Side-chain replacements in a nanobody against an archaeal TFIIB cyclin-like domain

The starting design was a nanobody (VHH) of 121 residues, modelled against the helices and neighbouring loops of an archaeal transcription factor TFIIB cyclin-like domain-containing protein. All structures here were computed, so every effect on binding is a prediction and not a measurement.

Target sequence, possibly one domain of the protein: MYRASDRVDNAEWIDHLEEACADLDLDDDACSTATDLFLSEIPDEERSKAATAAASLYAAALIRGQERPQSTVADAMGVSRLSVQQRWKPLLENAGFTPPTW

Starting nanobody: QVQLVETGGGLVQPGGSLRLSCTASGFNIINNFMHWVRQAPGKGLEWLSGIVGKKGLIFYADSVKGRFTISRDNAKNTLYLQMNSLQPDDTAVYFCAKQEFISLWNSRFYWGQGTQVTVSS

Predicted starting complex, target first:
């Protein structure tokens, strides 16, 4: 979960995510999931946001059944593939990907 | 329509092994987050393992790590759980499940009927 102020404070990054979603041909559900994941895991440092956004796109596309290659996602956000690979699993785990309470 | 059918359960002695299968229809398992979950008598659901993505990224609960192995055959649309070193407290009904994300925090799950595994001397 994230605060409403996180959305306002990161509006430029949400625009970047939406542009990348269009470039990657991700549907609205996948893109909304990526945005939620990014806003839930905003890094302290501005310079880390591109890698976090790229990892969020990759992870969201994966769990929504619209997986794109890591290199393609990395290119869309201007980061290295390694940045995506290193971040996407911890990002899901930190955002609460755990066995659902059933 | 989504269907999941588990097979391979049965009676096994402590220390034994079983391989469970889950055949899916109505969707492709390669495009979905797939899980194994069990329910011991009188207990809630316990998540065991999951697999997602085209390369098959795998997750395990700590309780089964090293003893259980999830795998899949995408051509047969079948999910597997290899269970080794079984103990009496592994006795449960085992289900496979398809996770459909509604949002990051809200999912619908589709379940098979389950297959009984009993570990007893």
């Amino acid at each position: 979960m994230y605060r409403a102020s996180d959305r306002v404070d990161n509006a430029e990054w949400i625009d970047h995510l939406e542009e990348a979603c269009a470039d990657l041909d991700l549907d609205d559900d996948a893109c909304s999931t990526a945005t939620d994941l990014f806003l839930s895991e905003i890094p302290d440092e501005e310079r880390s946001k591109a890698a976090t956004a790229a990892a969020s796109l990759y992870a969201a596309a994966l769990i929504r059944g619209q997986e794109r290659p890591q290199s393609t996602v990395a290119d869309a956000m201007g980061v290295s593939r390694l940045s995506v690979q290193q971040r996407w699993k911890p990002l899901l785990e930190n955002a609460g990907f755990t066995p659902p309470t059933w | 329509q989504v269907q999941l059918v588990e097979t391979g359960g049965g009676l096994v002695q402590p220390g034994g092994s079983l391989r469970l299968s889950c055949t899916a229809s109505g969707f492709n398992i390669i495009n979905n987050f797939m899980h194994w979950v069990r329910q011991a008598p009188g207990k809630g659901l316990e998540w065991l393992s999951g697999i997602v993505g085209k390369k098959g990224l795998i997750f395990y609960a700590d309780s089964v790590k090293g003893r259980f192995t999830i795998s899949r055959d995408n051509a047969k649309n079948t999910l597997y759980l290899q269970m080794n070193s079984l103990q009496p407290d592994d006795t449960a009904v085992y289900f496979c499940a398809k996770q459909e994300f509604i949002s990051l925090w809200n999912s619908r799950f589709y379940w098979g009927q389950g297959t009984q595994v009993t570990v007893s001397s």

Numbering is sequential along each chain and follows no antibody scheme. In CDR1, the first binding loop, Phe33 lay against target Ile63 and Phe97. CDR2 met target Leu62, Glu67, Trp88 and Phe97, while CDR3 reached Ile63, Arg64, the helix around Asp36 and both ends of the target chain. Framework residues Val37, Leu45 and Trp111 gathered around target Trp102. Each variant was made from, and compared with, the best design so far, called the reference.

I102E, in CDR3, left predicted binding about the same. Ile102 had formed a backbone hydrogen bond with target Arg64, whereas glutamate only grazed that residue. The opposite charges produced no salt bridge in the model, and the starting design remained the reference.

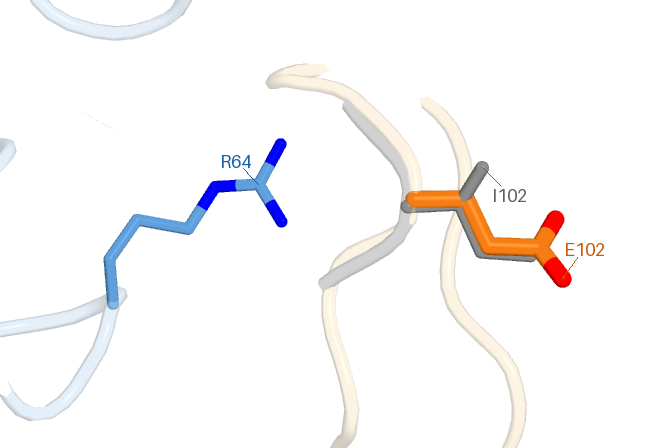
I102E beside target Arg64, with the old side chain in gray, the new one in orange and the target in blue. Throughout, dashed lines are the polar contacts of just the one model drawn; only those that persist from model to model count as bonds in the text.

I58P, in CDR2, was predicted to improve binding greatly. Ile58 had no stable contact with the target, but Pro58 made a backbone hydrogen bond with target Lys89. The proline ring restricts the backbone and may have held its carbonyl in position to accept that bond. This variant became the reference.

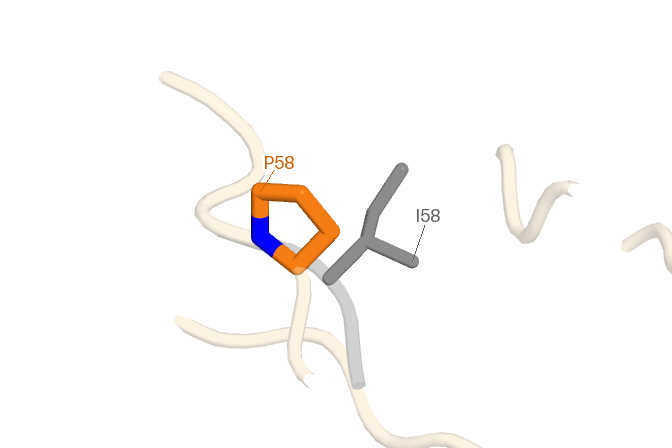
I58P, with no target residue near enough to be drawn.

W105N, in CDR3, made the modelled interaction much weaker. Tryptophan had rested against target Met1, Tyr2 and Asp36, while asparagine merely brushed Met1 and Ala95. Binder Phe59 also lost target Phe97, and binder Leu104 lost target Thr33. A small amide probably could not cover the surface that the broad indole ring had.

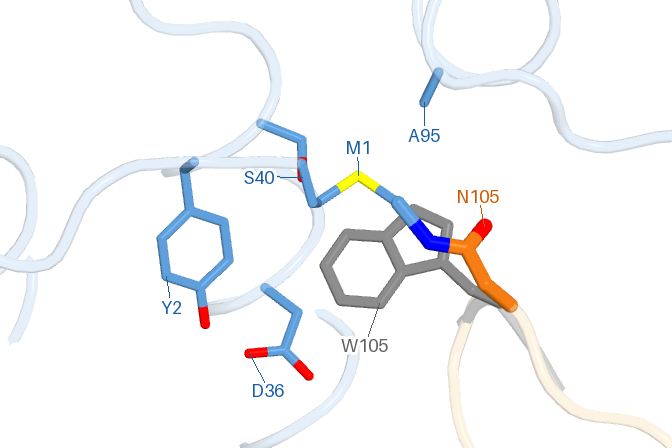
W105N among target Met1, Tyr2, Asp36, Ser40 and Ala95.

I102V underperformed the reference in silico. Valine lost the backbone hydrogen bond with target Arg64, and the bond between binder Pro58 and target Lys89 disappeared too. Because glutamate had given up the Arg64 bond at no evident cost, that loss alone seems an insufficient explanation.

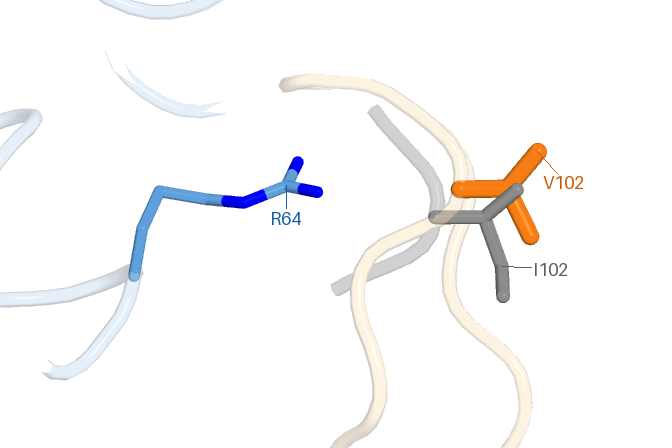
I102V beside target Arg64.

L104I, also in CDR3, was predicted to impair binding. Leucine had fitted against target Thr33, Asp36 and Leu37, and isoleucine exchanged Thr33 for Ala95. Binder Phe33 and His35 gained contacts with target Leu92 and Phe97, respectively, but binder Pro58 lost its bond to Lys89 and binder Phe101 its packing against Arg64. Branching closer to the backbone may have shifted how the nanobody sat.

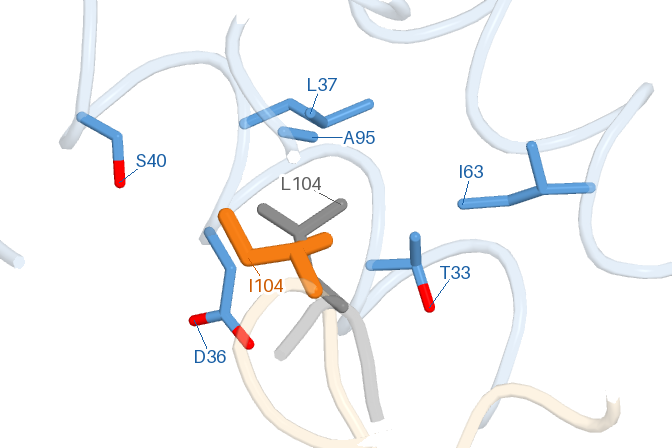
L104I with target Thr33, Asp36, Leu37 and Ala95.

With L104Y, the modelled interaction became far weaker. Tyrosine kept target Asp36 and Leu37 and reached Ser40 and Ala95, but it too left Thr33. The long aromatic side chain probably could not settle where leucine had.

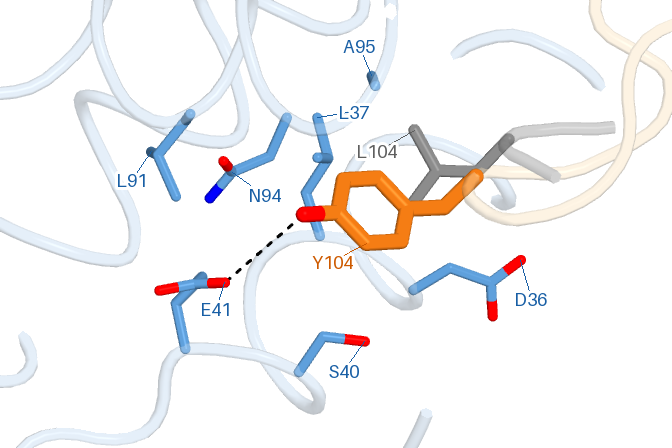
L104Y with target Asp36, Leu37, Ser40 and Ala95.

L104H underperformed by a wide margin in silico. The variant could not be placed reliably on the target, so its contacts offered no explanation. A polar, flat imidazole may be a poor substitute for leucine against this helix.

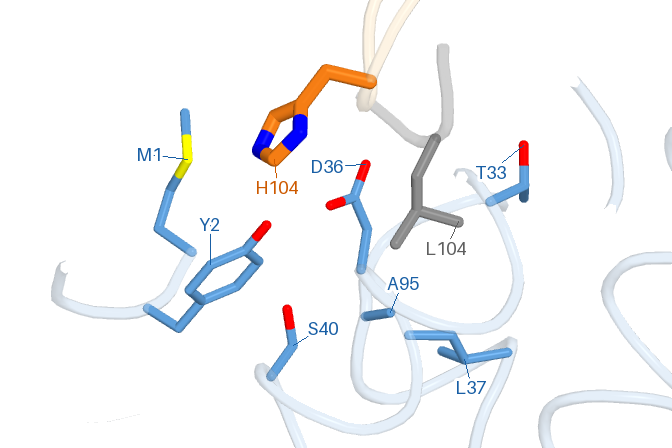
L104H laid onto the earlier design's pose, near target Thr33, Asp36 and Leu37.

F109S, further along CDR3, was predicted to impair binding severely. Phe109 had lain against target Trp102, and with serine the model found no dependable binding arrangement. Removing the ring plausibly opened up the hydrophobic cluster around the target's tail. The reference still carried only I58P.

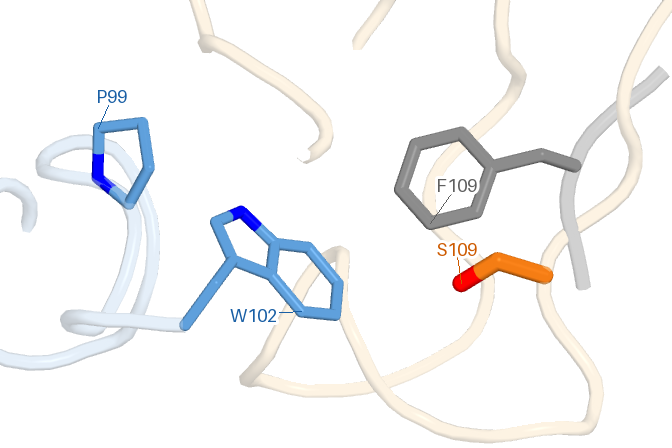
F109S near target Pro99 and Trp102.

L57Y, in CDR2, outperformed the reference in silico. Leucine had touched target Leu62 and Trp88. Tyrosine stayed against Trp88 and added a hydrogen bond to target Tyr58, suggesting that this site suited a ring with a polar tip. The replacement joined I58P in the new reference.

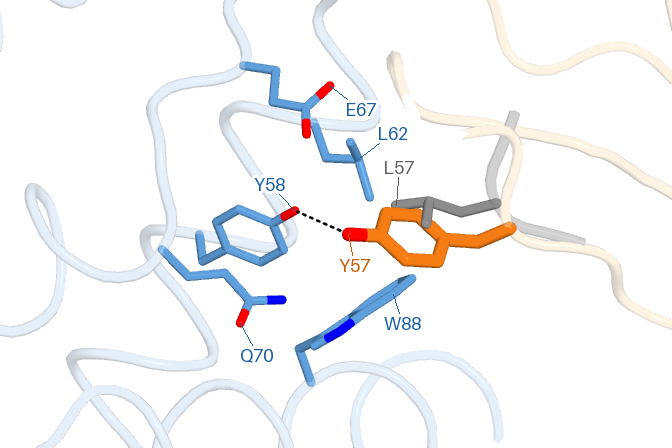
L57Y among target Tyr58, Leu62, Glu67, Gln70 and Trp88.

G53Y, in the same loop, sharply weakened the modelled interaction. Glycine had only skimmed target Leu62 and Glu67, whereas tyrosine pressed against Leu62 and Gly65 and hydrogen-bonded to the Glu67 backbone. Binder His35, Val52 and Tyr57 gained packing as well. However, binder Lys54 lost both its backbone hydrogen bond and its packing with Glu67, and binder Pro58 lost its bond to target Lys89. The new contacts apparently did not make up for those displaced.

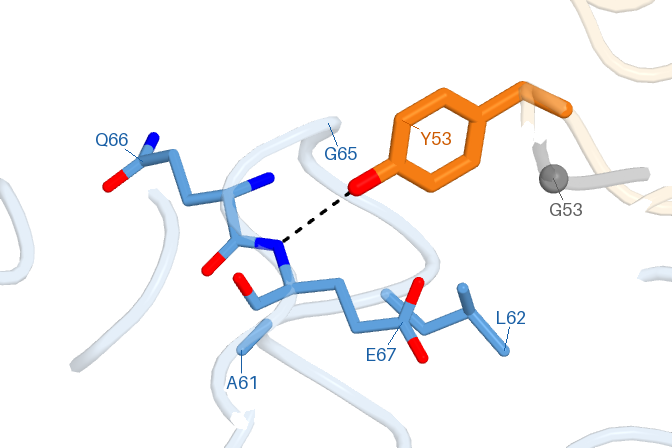
G53Y, with the old binder laid onto the new pose, near target Leu62, Gly65 and Glu67.

V52L, one position earlier, performed about as well as the reference in silico. Leucine kept valine's contact with target Leu62 and extended to Ile63, while binder Phe33 lost its own contact with Ile63. This looked like an even exchange of hydrophobic packing, and Val52 was retained.

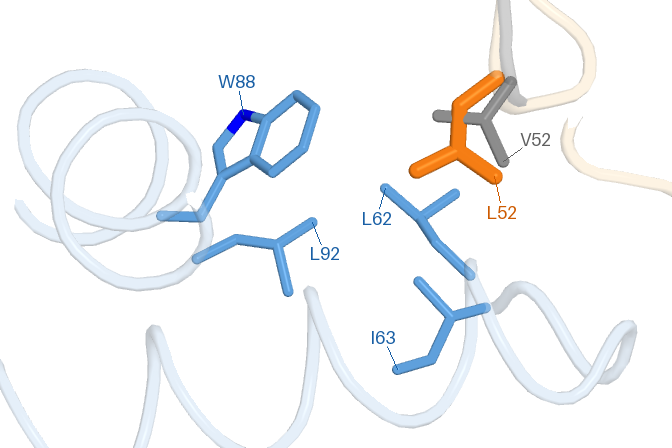
V52L with target Leu62, Ile63, Trp88 and Leu92.

G53H was predicted to impair binding greatly. Unlike glycine, histidine packed against target Leu62 and Glu67, and it hydrogen-bonded to the latter. Yet binder Lys54 again lost its backbone bond and packing with Glu67, which suggested that a large side chain here pushed its neighbour out of place.

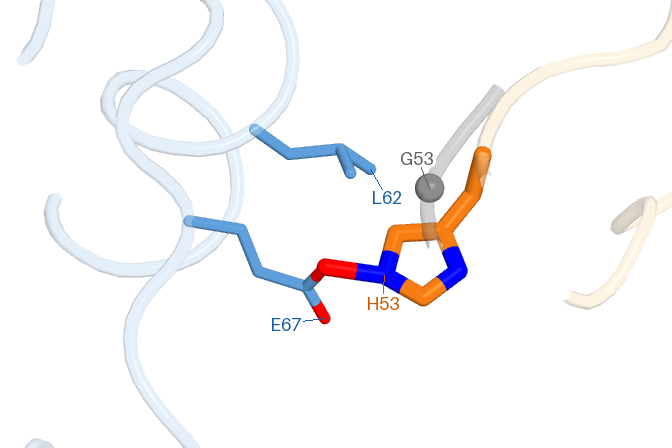
G53H beside target Leu62 and Glu67.

F59N, in CDR2, made the modelled interaction weaker. In the reference, the phenyl ring spanned target Trp88, Lys89, Glu93 and Thr98. Asparagine made no lasting contact, and binder Trp47 also came away from Thr98. Although target Lys89 and Glu93 are charged, their carbon stems offer packing surface, which the ring probably used better than a short amide could.

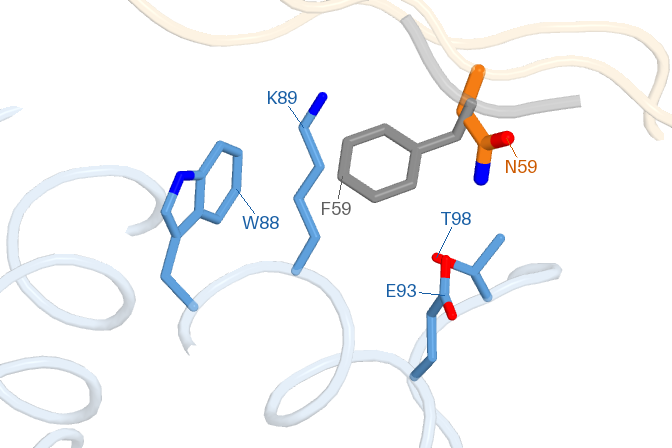
F59N with target Trp88, Lys89, Glu93 and Thr98.

F33R, in CDR1, heavily underperformed in silico. Phenylalanine had leaned on target Ile63, and the arginine variant yielded no trustworthy placement. Putting a charge against a hydrophobic patch is a likely cause, though there were no reliable new contacts to confirm it.

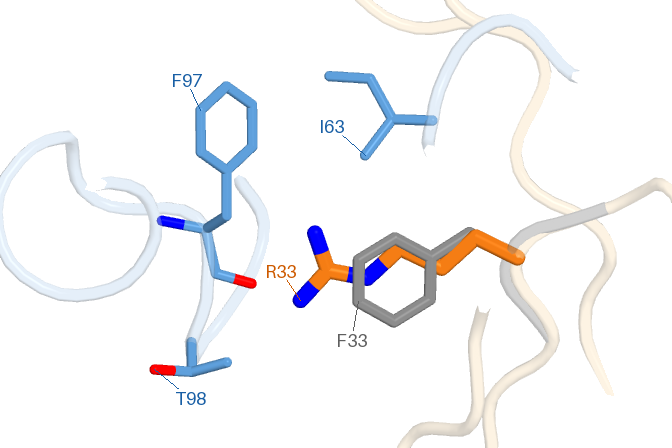
F33R laid onto the earlier design's pose, near target Ile63, Phe97 and Thr98.

L104N left the modelled interaction much weaker. Leucine in this reference touched target Thr33, Asp36, Leu37 and Phe97. Asparagine kept all but Leu37 and hydrogen-bonded to target Ser32, Thr33, Asp36 and Arg64. Binder Phe59 and Trp105 gained packing, while binder Ile102 lost its backbone bond to Arg64. Polar groups must shed water to pair at an interface, so the new bonds may have been worth less than leucine's hydrophobic fit.

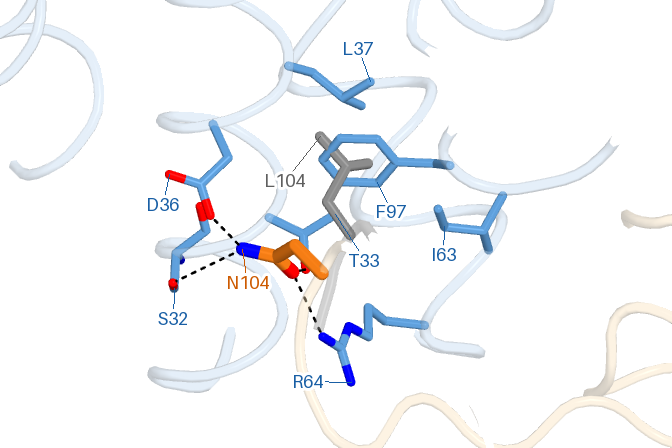
L104N among target Ser32, Thr33, Asp36, Leu37, Arg64 and Phe97.

G56A, in CDR2, was predicted to improve binding. Neither glycine nor alanine made a consistent target contact. Neighbouring Tyr57, however, gained packing against target Tyr58 and a hydrogen bond to target Gln70, and binder Trp105 reached target Ser40. Alanine allows fewer backbone conformations than glycine and may have steadied the loop. It was carried into the reference alongside L57Y and I58P.

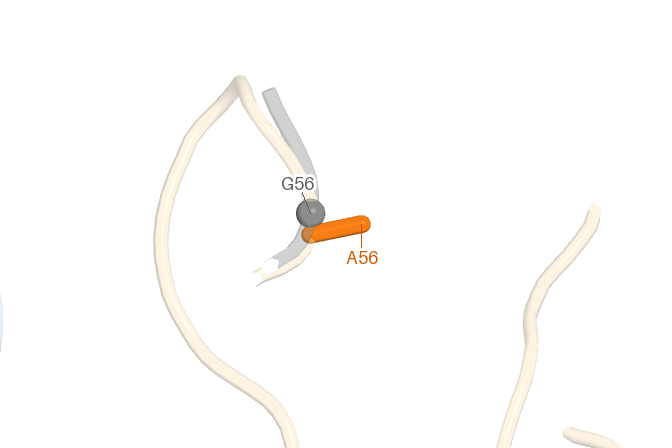
G56A, with no target residue close enough to be shown.

G53M underperformed that reference by a large margin in silico. Methionine settled against target Leu62, which glycine had hardly touched, but binder Lys54 once more lost its hold on target Glu67, and binder Tyr57 lost its hydrogen bond to target Tyr58. A flexible, nonpolar chain thus behaved like the two rings, pointing to limited room or a backbone shape that needed glycine.

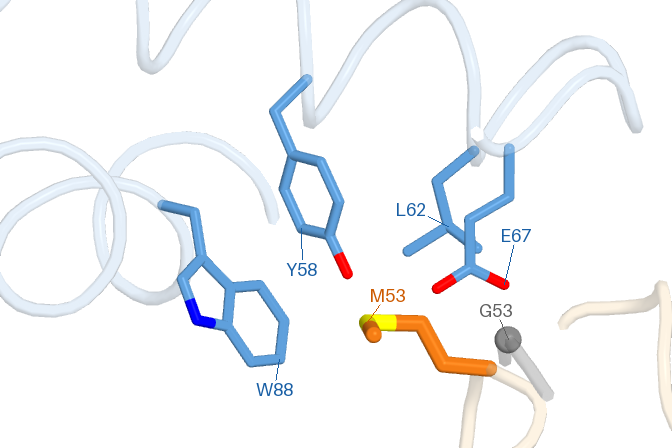
G53M with target Tyr58, Leu62, Glu67 and Trp88.

The best design of the series combined G56A, L57Y and I58P, three consecutive replacements in CDR2. It far outperformed the starting design in silico, and its interface was predicted with confidence.

Its sequence: QVQLVETGGGLVQPGGSLRLSCTASGFNIINNFMHWVRQAPGKGLEWLSGIVGKKAYPFYADSVKGRFTISRDNAKNTLYLQMNSLQPDDTAVYFCAKQEFISLWNSRFYWGQGTQVTVSS

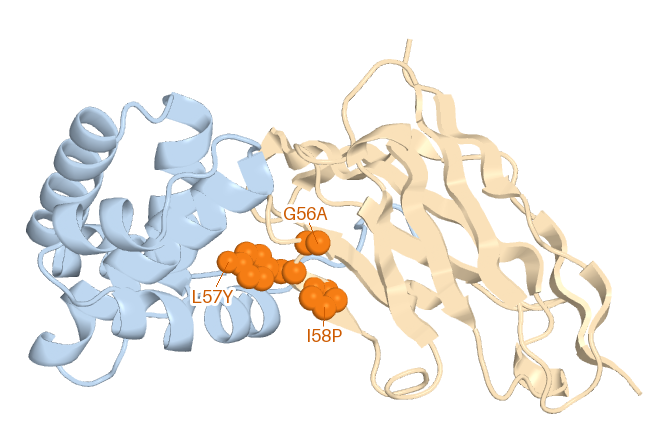
The whole final complex, with the target in pale blue, the binder in pale orange and the side chains that differ from the start as orange spheres.

Against this target, the predictions favored a CDR2 with aromatic side chains on what was probably a more restrained backbone. Binder Tyr57 lay against target Tyr58, Leu62 and Trp88 and hydrogen-bonded to Tyr58 and Gln70, binder Pro58 bonded through its backbone to target Lys89, and binder Phe59 covered target Trp88, Lys89, Glu93 and Phe97. Alanine was preferred at binder position 56, but glycine at 53, where it left Lys54 in contact with target Glu67.

Elsewhere, the models favored hydrophobic side chains of particular shapes: binder Phe33 on target Ile63 and Phe97, Leu104 on target Thr33, Asp36 and Leu37, Trp105 by the target's N-terminus, and Phe109 on its C-terminal tail. Binder Phe101 on target Ile63 and Arg64, and the framework around target Trp102, also formed part of the interface but were never varied. Binder position 52 tolerated leucine, and 102 tolerated glutamate though not valine. The predictions argued against bulk at 53, arginine at 33, small polar residues at 59, 105 or 109, and every tested departure from leucine at 104, even one that added hydrogen bonds.